Interviewer: The target is an anti-sigma factor antagonist from Amycolatopsis, possibly just one domain of it: MDSGLDVEWARRRDRVELTVAGEIDMATAPRLRDAIAAARTGTGIRSVRVDLSLVDFLDSSGLAVLAEAHSACAEDGQRMEVVCANQAVRRPLRITGLDRVLTVVEPAPVGVGGSTSAARGGAARCG

The starting binder is a nanobody: QVQLQESGGGLVQAGGSLRLSCAVSGSNFSILAAGWYRQAPGKQREFVASINSKGRTYYRDSVKGRFTISRDNAKNTVYLQMNSLKPEDTAVYYCNAFIEIPDDDEIIREYWGQGTQVTVSS

Structure prediction before any mutation:
């Protein structure tokens, strides 16, 4: 644990998903910028999904990274989605109006019903 | 197996220069982005510079104009030329890279070196 930000990767054909956890601020935003740039330059990538569901802090440096990534994707004909699940991310996006520029989506619903053993499936996927 | 090895650190007088190298070794990999971070005692690790696969560079404001990052794709090596060094540049410098290893699922991973000490004396 060496920076307060964790990034995990998943790729499926021409789509890459970055799962981001922790805090996005001036100290960590450069790592996020470089991670998104790396994701976009993989062979044959057409779409990038930046999942911020586990992010608990997002400031102006992080917003600048997302805006730059959006513009870069648009220039290269790539699609970028940002997953937003909480106010720590939703509020900064709303205040700056970036929520009207970016493609912002909700996280997929959790399929856990009652007391059945859905947790096994979730644990197997969250490395 | 991919590994990052830093070299070129040492003791230097204020105003001096050093060139750090980060050699990436292994088989069947591509460097998609690489950079340098530094950590002084008691402080958090901080960004210094990075370069992507298209050659675009980024710098921390306090080093802009003094430090230059570059890469040699034939040698799989990333360099940090540090000029006009100041005592506040004293830190352990870490190489960082995002590396793609081709296979059926194409895995991108983040790698860190073990660090090289830079000490700038006044």
């Amino acid at each position: 644990m060496d920076s307060g930000l964790d990034v995990e990767w998943a790729r499926r054909r021409d789509r890459v998903e970055l799962t981001v956890a922790g805090e996005i601020d001036m100290a960590t935003a450069p790592r996020l910028r470089d991670a998104i740039a790396a994701a976009r330059t993989g062979t044959g990538i057409r779409s990038v999904r930046v999942d911020l569901s586990l992010v608990d802090f997002l400031d102006s440096s992080g917003l600048a990274v997302l805006a730059e990534a959006h513009s870069a994707c648009a220039e290269d004909g790539q699609r970028m989605e940002v997953v937003c699940a909480n106010q720590a991310v939703r509020r900064p996006l709303r205040i700056t109006g970036l929520d009207r520029v970016l493609t912002v989506v909700e996280p997929a619903p959790v399929g856990v019903g009652g007391s059945t053993s859905a947790a096994r499936g979730g644990a197997a996927r969250c490395g | 197996q991919v590994q990052l090895q830093e070299s070129g650190g040492g003791l230097v007088q204020a105003g001096g220069s050093l060139r750090l190298s980060c050699a990436v070794s292994g088989s069947n990999f591509s460097i998609l982005a690489a950079g340098w971070y530094r950590q002084a005692p008691g402080k958090q690790r901080e960004f210094v510079a990075s370069i992507n696969s298209k050659g675009r560079t980024y710098y921390r404001d306090s080093v802009k104009g003094r430090f230059t990052i570059s890469r040699d794709n034939a040698k799989n090596t990333v360099y940090l030329q540090m000029n006009s060094l100041k005592p506040e540049d004293t830190a352990v410098y870490y190489c960082n890279a995002f590396i793609e290893i081709p296979d059926d699922d194409e895995i991108i991973r983040e790698y860190w070196g073990q660090g090289t000490q830079v000490t700038v004396s006044s």

Where do they meet?

Designer: On a helical stretch of the target, around P30 to T41, and a neighbouring strand that includes E8, W9 and R11. The nanobody uses both its CDR loops and its framework. Residues are numbered sequentially along each chain, not by an antibody scheme. Every structure and binding outcome here is a computer prediction, not a measurement.

Interviewer: Binder I108, in CDR3, rests against target W9. How would you tag I108A: better, worse or tie?

Designer: Better, by a large predicted margin, so this mutant becomes the parent, the design that further mutations build on. A108 still touches W9, and their backbones now share a hydrogen bond. Binder R109 gains a salt bridge to target E8, and binder L32 moves from target A38 to W9. The smaller side chain probably lets CDR3 get close enough to pair with the strand.

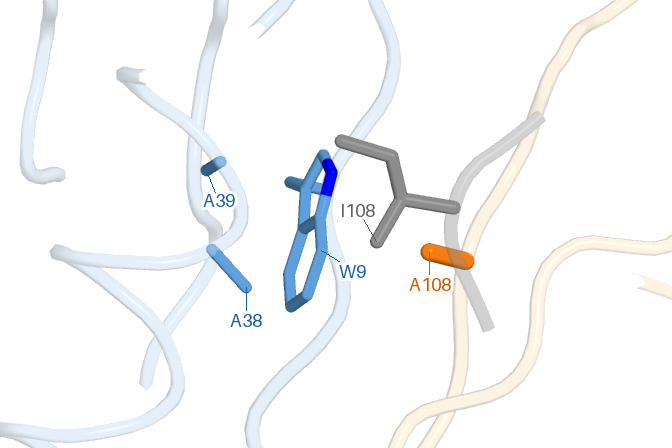
I108A beside target W9, A38 and A39, with the old side chain gray, the new one orange and target residues blue. Only one of the repeated predictions is pictured each time, with dashes for its possible hydrogen bonds; the text goes by what most predictions agree on, which may be fewer bonds.

Interviewer: E110, also in CDR3, lies against target R31 and forms a salt bridge with it. Is E110K a good idea or a bad one for binding?

Designer: A bad one; predicted binding drops sharply, and the mutant has no reliable placement on the target. Reversing the charge likely turns attraction to R31 into repulsion.

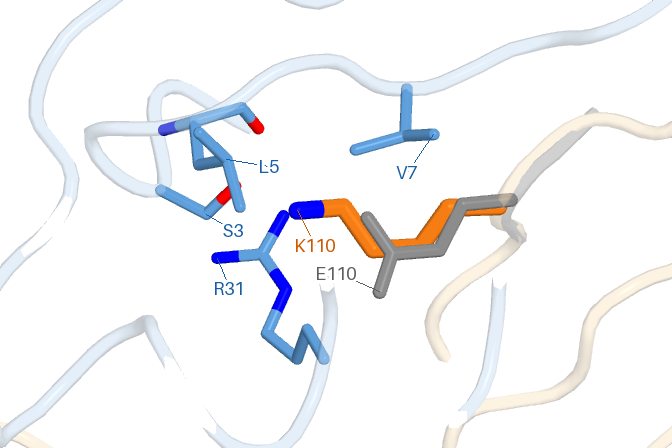
E110K overlaid on the parent's pose, near target L5, V7 and R31.

Interviewer: S50 in CDR2 hydrogen-bonds to target R33 and D34. If S50I were built, would it beat the parent?

Designer: Probably not; it is expected to fall far short, and no convincing complex emerges. Isoleucine removes the hydroxyl and adds bulk in what seems a tight, polar spot.

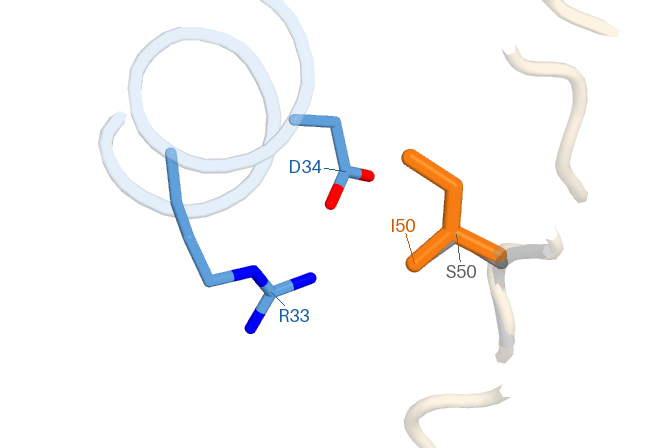
S50I overlaid on the parent's pose, with target R33 and D34.

Interviewer: N96 in CDR3 only grazes target R31. Is N96Y better, worse or a tie?

Designer: Far worse, as modelled. The tyrosine lies against R31 and hydrogen-bonds to target D34, but framework Y37 switches its hydrogen bond from the backbone of target R31 to that of A27. Accommodating the ring may disturb its neighbours more than the new contacts repay.

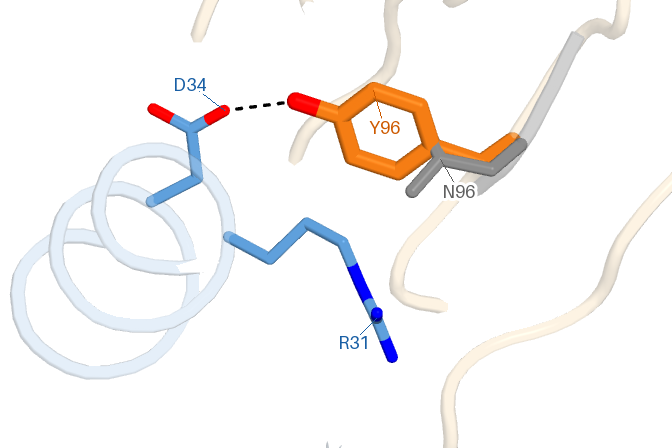
N96Y with target R31 and D34.

Interviewer: F98 in CDR3 touches target W9, R31, D34 and A35. Is F98Q a good idea?

Designer: No; computed binding falls steeply, with no dependable pose. The phenyl ring spans strand and helix, and a flexible, polar glutamine probably cannot fill that space.

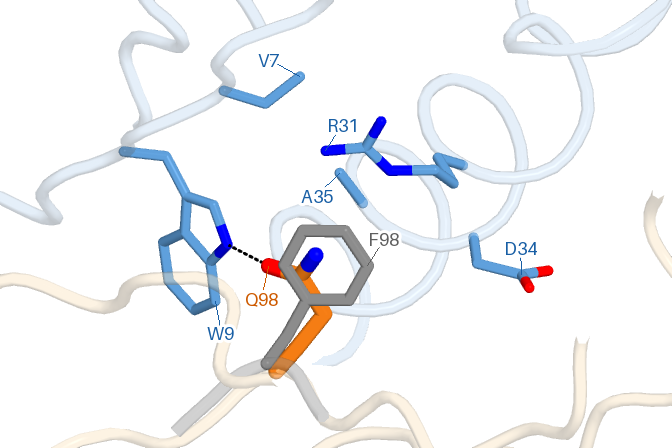
F98Q among target W9, R31, D34 and A35.

Interviewer: Take L32I, S50D, E106Q and A108M together. Binder L32, in CDR1, and A108 contact target W9, S50 bonds to R33 and D34, and CDR3's E106 pairs with target R11. Would this beat the parent?

Designer: It is predicted to fall well short, and its position is uncertain. Aspartate might repel target D34 and methionine might crowd the strand, but no single mutation can be blamed.

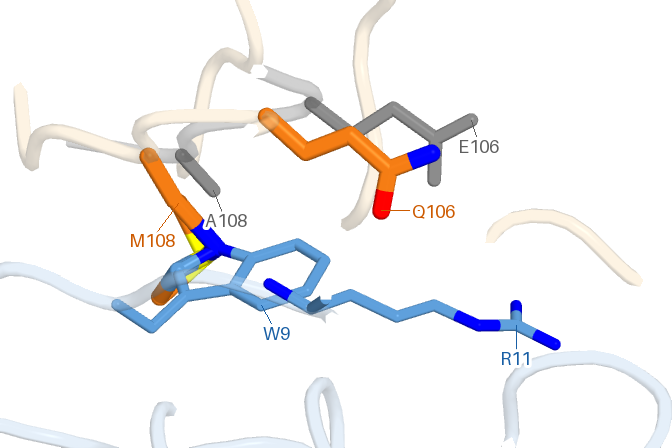
A108M and E106Q with target W9 and R11.

Interviewer: Now L32N, D103E, E106D and A108L. These alter the same contacts with target W9 and R11, plus CDR3's D103, which has no steady partner. Your tag?

Designer: Much worse, by prediction. N32 meets target A38 and T41, D106 only brushes R11, and L108 touches W9 and A38 without the backbone bond. Looser pairing with the strand is plausible, though the effects can't be separated.

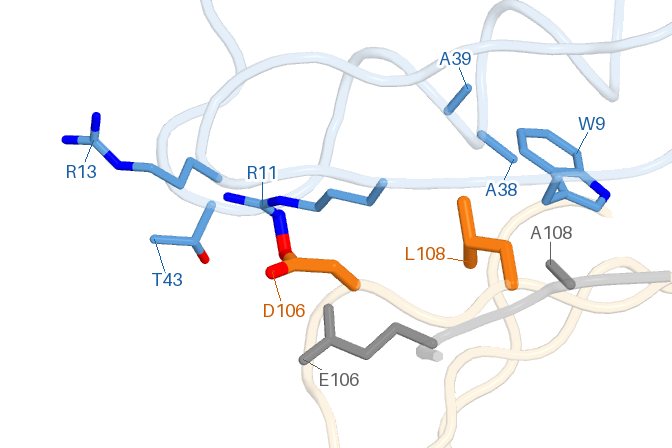
A108L and E106D near target W9, R11 and A38.

Interviewer: What about L32Y, Y58G, F98P and R109Y? In the parent, L32 touches target W9, CDR2's Y58 leans on R33, F98 spans strand and helix, and R109 pairs with E8. Good idea or bad?

Designer: Bad; expected binding plunges, and no trustworthy pose appears. Two aromatic contacts and a salt bridge are exposed to change at once, and proline may also distort CDR3.

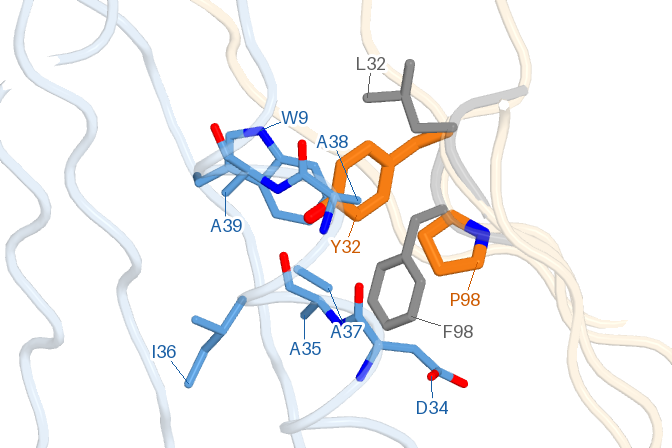
L32Y and F98P overlaid on the parent's pose, near target W9, D34, A35 and A38.

Interviewer: N52 in CDR2 makes no lasting target contact. Would N52L outdo the parent?

Designer: Most likely, yes. Predicted binding improves, and N52L joins I108A in the parent. Leucine settles against target D34, while binder F98 loses its contact there. A nonpolar side chain may help by covering more of the helix.

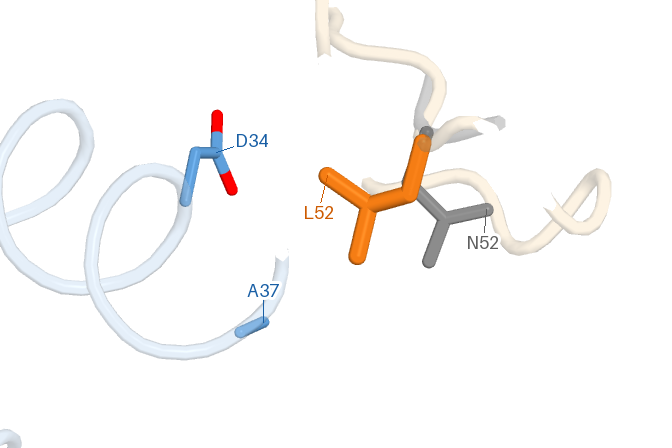
N52L with target D34 and A37.

Interviewer: Binder L32 still sits against target W9. Better, worse or tie for L32G?

Designer: A predicted tie, so the parent keeps leucine. Glycine merely skims target A38, while binder D105 gains a salt bridge to target R12 and binder E106 leans on R11. Either the leucine contributes little or those gains offset its loss.

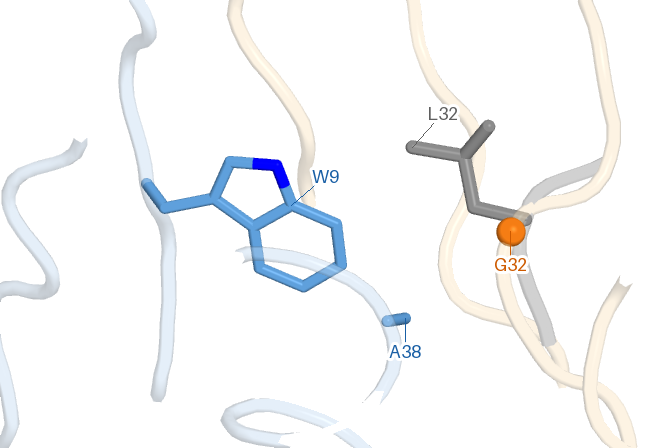
L32G with target W9 and A38.

Interviewer: And L32I, at that same W9 contact: a good idea?

Designer: No; modelled binding drops, even though isoleucine touches both W9 and A38 on the target. The contacts don't explain it. Since glycine is tolerated, branching close to the backbone may be the trouble.

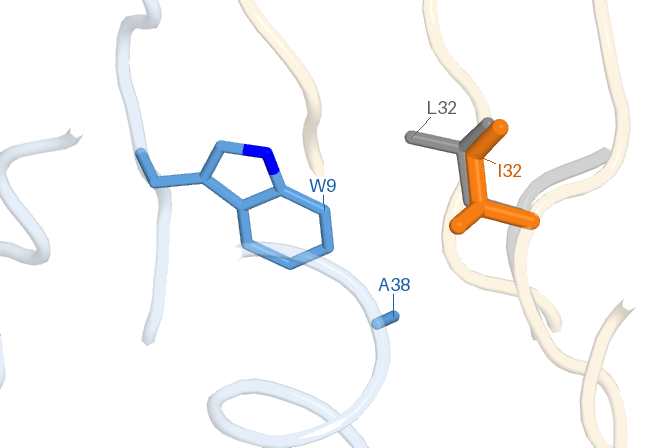
L32I with target W9 and A38.

Interviewer: Consider L52A, K54Q, Y58D and R109Y. In CDR2, L52, K54 and Y58 touch target D34, T41 and R33 respectively, while R109 pairs with target E8. Would this mutant come out ahead?

Designer: Probably not; it is predicted to trail badly. D58 forms a salt bridge with R33, but A52 loses contact, Q54 scarcely reaches T41, and Y109 gives up E8. One new charge pair apparently cannot cover the combined losses.

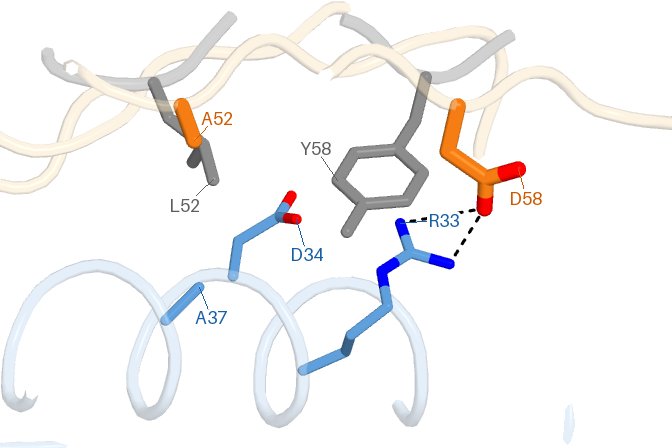
Y58D and L52A with target R33, D34 and A37.

Interviewer: Tag G55A, Y58Q, P102R and E106L. Binder G55 in CDR2 and P102 in CDR3 have no steady contacts, Y58 rests on target R33, and E106 in this parent only brushes target W9, A10 and R11.

Designer: Better, as computed, and all four carry forward. L106 lies against R11, and their backbones hydrogen-bond. Q58 keeps the R33 contact, while A55 and R102 find no steady partner. Binder L52 leaves target D34 and gains A38, and F98 regains D34. Longer backbone pairing is an appealing explanation, but nothing isolates E106L.

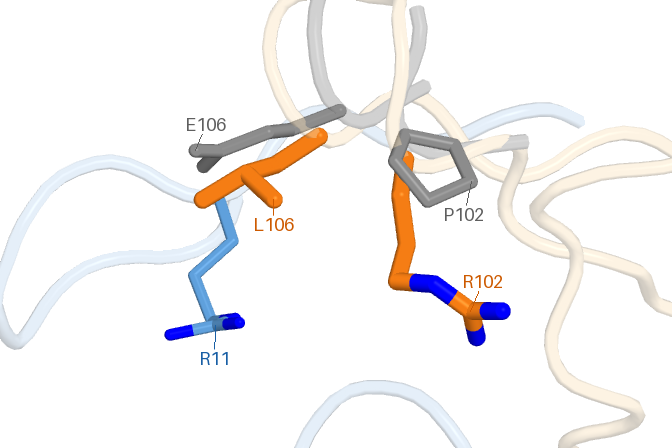
E106L and P102R with target R11.

Interviewer: Next are S50T, F98R, I107F and R109K. Binder S50 bonds to target D34, F98 touches W9, D34 and A35, CDR3's I107 skims the strand, and R109 pairs with E8. Good idea or bad?

Designer: Bad; predicted binding is far weaker, with no settled pose. Putting a charge in place of the F98 ring is a reasonable suspect, given F98Q, but the other mutations may contribute.

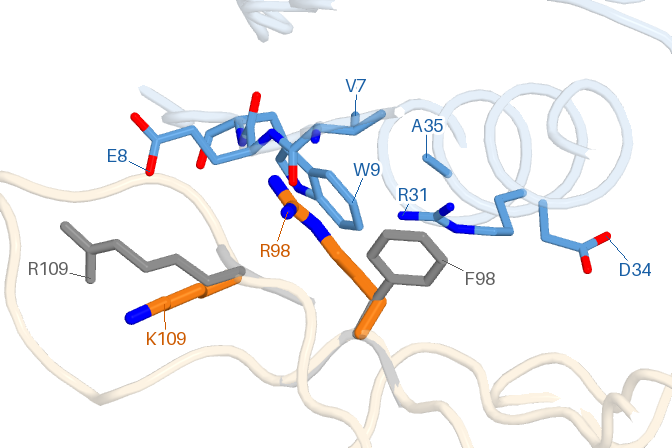
F98R and R109K overlaid on the parent's pose, near target E8, W9, D34 and A35.

Interviewer: Binder A108 touches target W9 and bonds to its backbone. Would the reversal, A108I, beat the present parent?

Designer: No, it is expected to fall far short. Isoleucine still touches W9, but the binder shifts and both backbone bonds, to target W9 and R11, disappear. That supports the idea that bulk here holds CDR3 away from the strand.

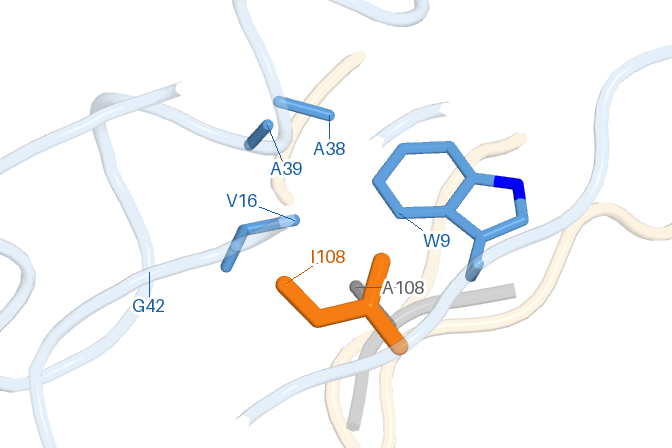
A108I with the parent overlaid on the new pose, near target W9, A38 and G42.

Interviewer: Back to binder S50 and its hydrogen bond to target D34. Better, worse or tie for S50F?

Designer: Much worse, in the prediction. The ring presses against D34 without that bond, and framework F47 gains contact with target R33. As with isoleucine, a large nonpolar group seems a poor neighbour for the carboxylate.

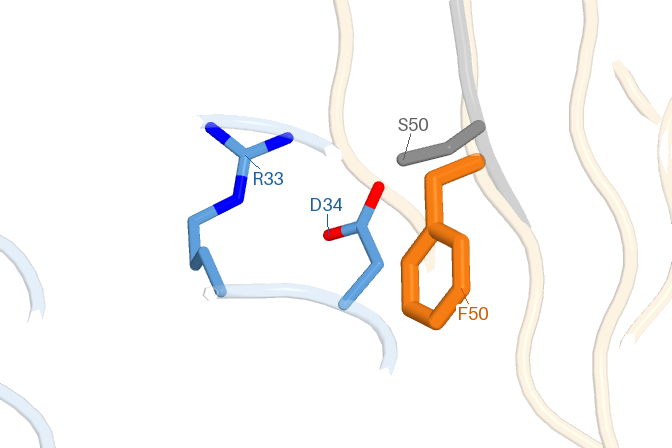
S50F with target R33 and D34.

Interviewer: Within CDR3, D105 grazes target R11, L106 and A108 bond to the strand's backbone, and R109 pairs with target E8. Is combining D105L, L106F, A108I and R109K a good idea?

Designer: No; computed binding drops. The pose shifts, I108 lacks the backbone bond to W9, and K109 loses E8. F106 retains a hydrogen bond to R11 and touches target T43, which may be why the loss is milder than with A108I alone.

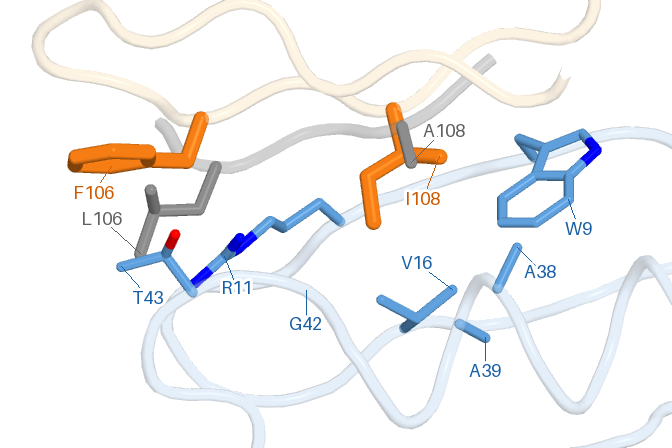
A108I and L106F with the parent overlaid on the new pose, near target W9, R11 and T43.

Interviewer: Suppose L52N, D105S, L106E and A108I. Binder L52 covers target A37 and A38, D105 grazes R11, and L106 and A108 pair with the strand. Would that beat the parent?

Designer: Probably not; predicted binding is far poorer. E106 forms a salt bridge with R11, but both backbone bonds go, N52 and S105 have no steady contact, and the shifted binder loses its salt bridge to target E8. A108I alone causes a large loss, so the others' share is unclear.

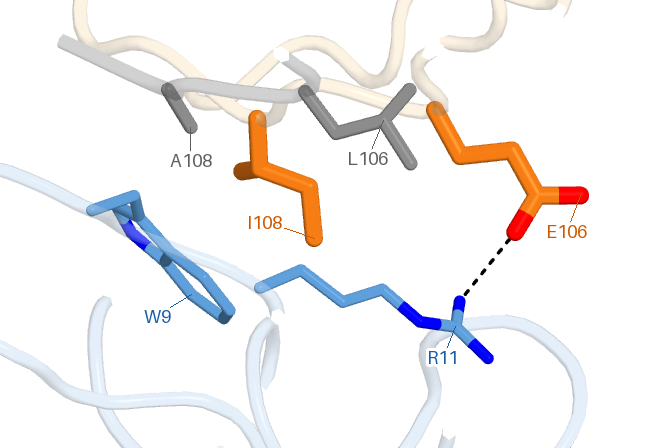
A108I and L106E with target W9 and R11.

Interviewer: Which design comes out best overall?

Designer: The one carrying N52L, G55A, Y58Q, P102R, E106L and I108A. Its interface is modelled with confidence, and it is predicted to bind far better than the start: QVQLQESGGGLVQAGGSLRLSCAVSGSNFSILAAGWYRQAPGKQREFVASILSKARTQYRDSVKGRFTISRDNAKNTVYLQMNSLKPEDTAVYYCNAFIEIRDDDLIAREYWGQGTQVTVSS

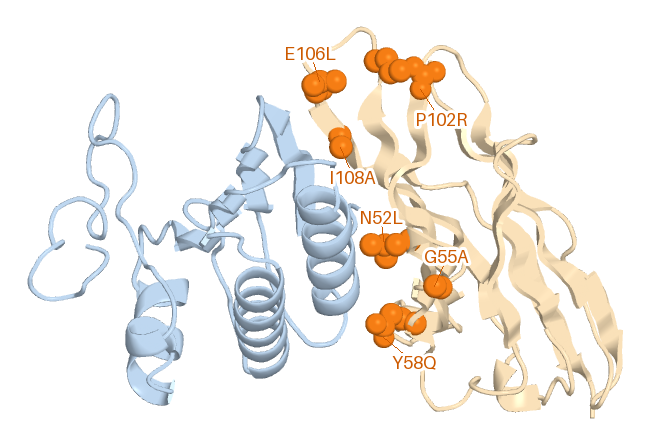
The whole final complex, with the target pale blue, the binder pale orange and side chains that differ from the start as orange spheres.

Interviewer: So what does this target want from a binder?

Designer: Along the strand, the predictions favor a CDR3 close enough to bond backbone to backbone with target W9 and R11. A small alanine at binder position 108 has the strongest support. Leucine at 106 and arginine at 109, which pairs with target E8, fit this arrangement, though neither is varied alone.

Along the helix, they favor an aromatic F98 reaching across to target W9, a small, polar S50 bonding to target D34, an acidic E110 facing target R31, and a nonpolar leucine at 52. Framework Y37, F47 and W112 cover target P30 and R31, but go untested.

They argue against bulk at binder positions 50, 96 and 108, isoleucine at 32, a positive charge at 110, and losing the ring at 98. Above all, they favor keeping the close backbone pairing over adding side-chain contacts at its expense.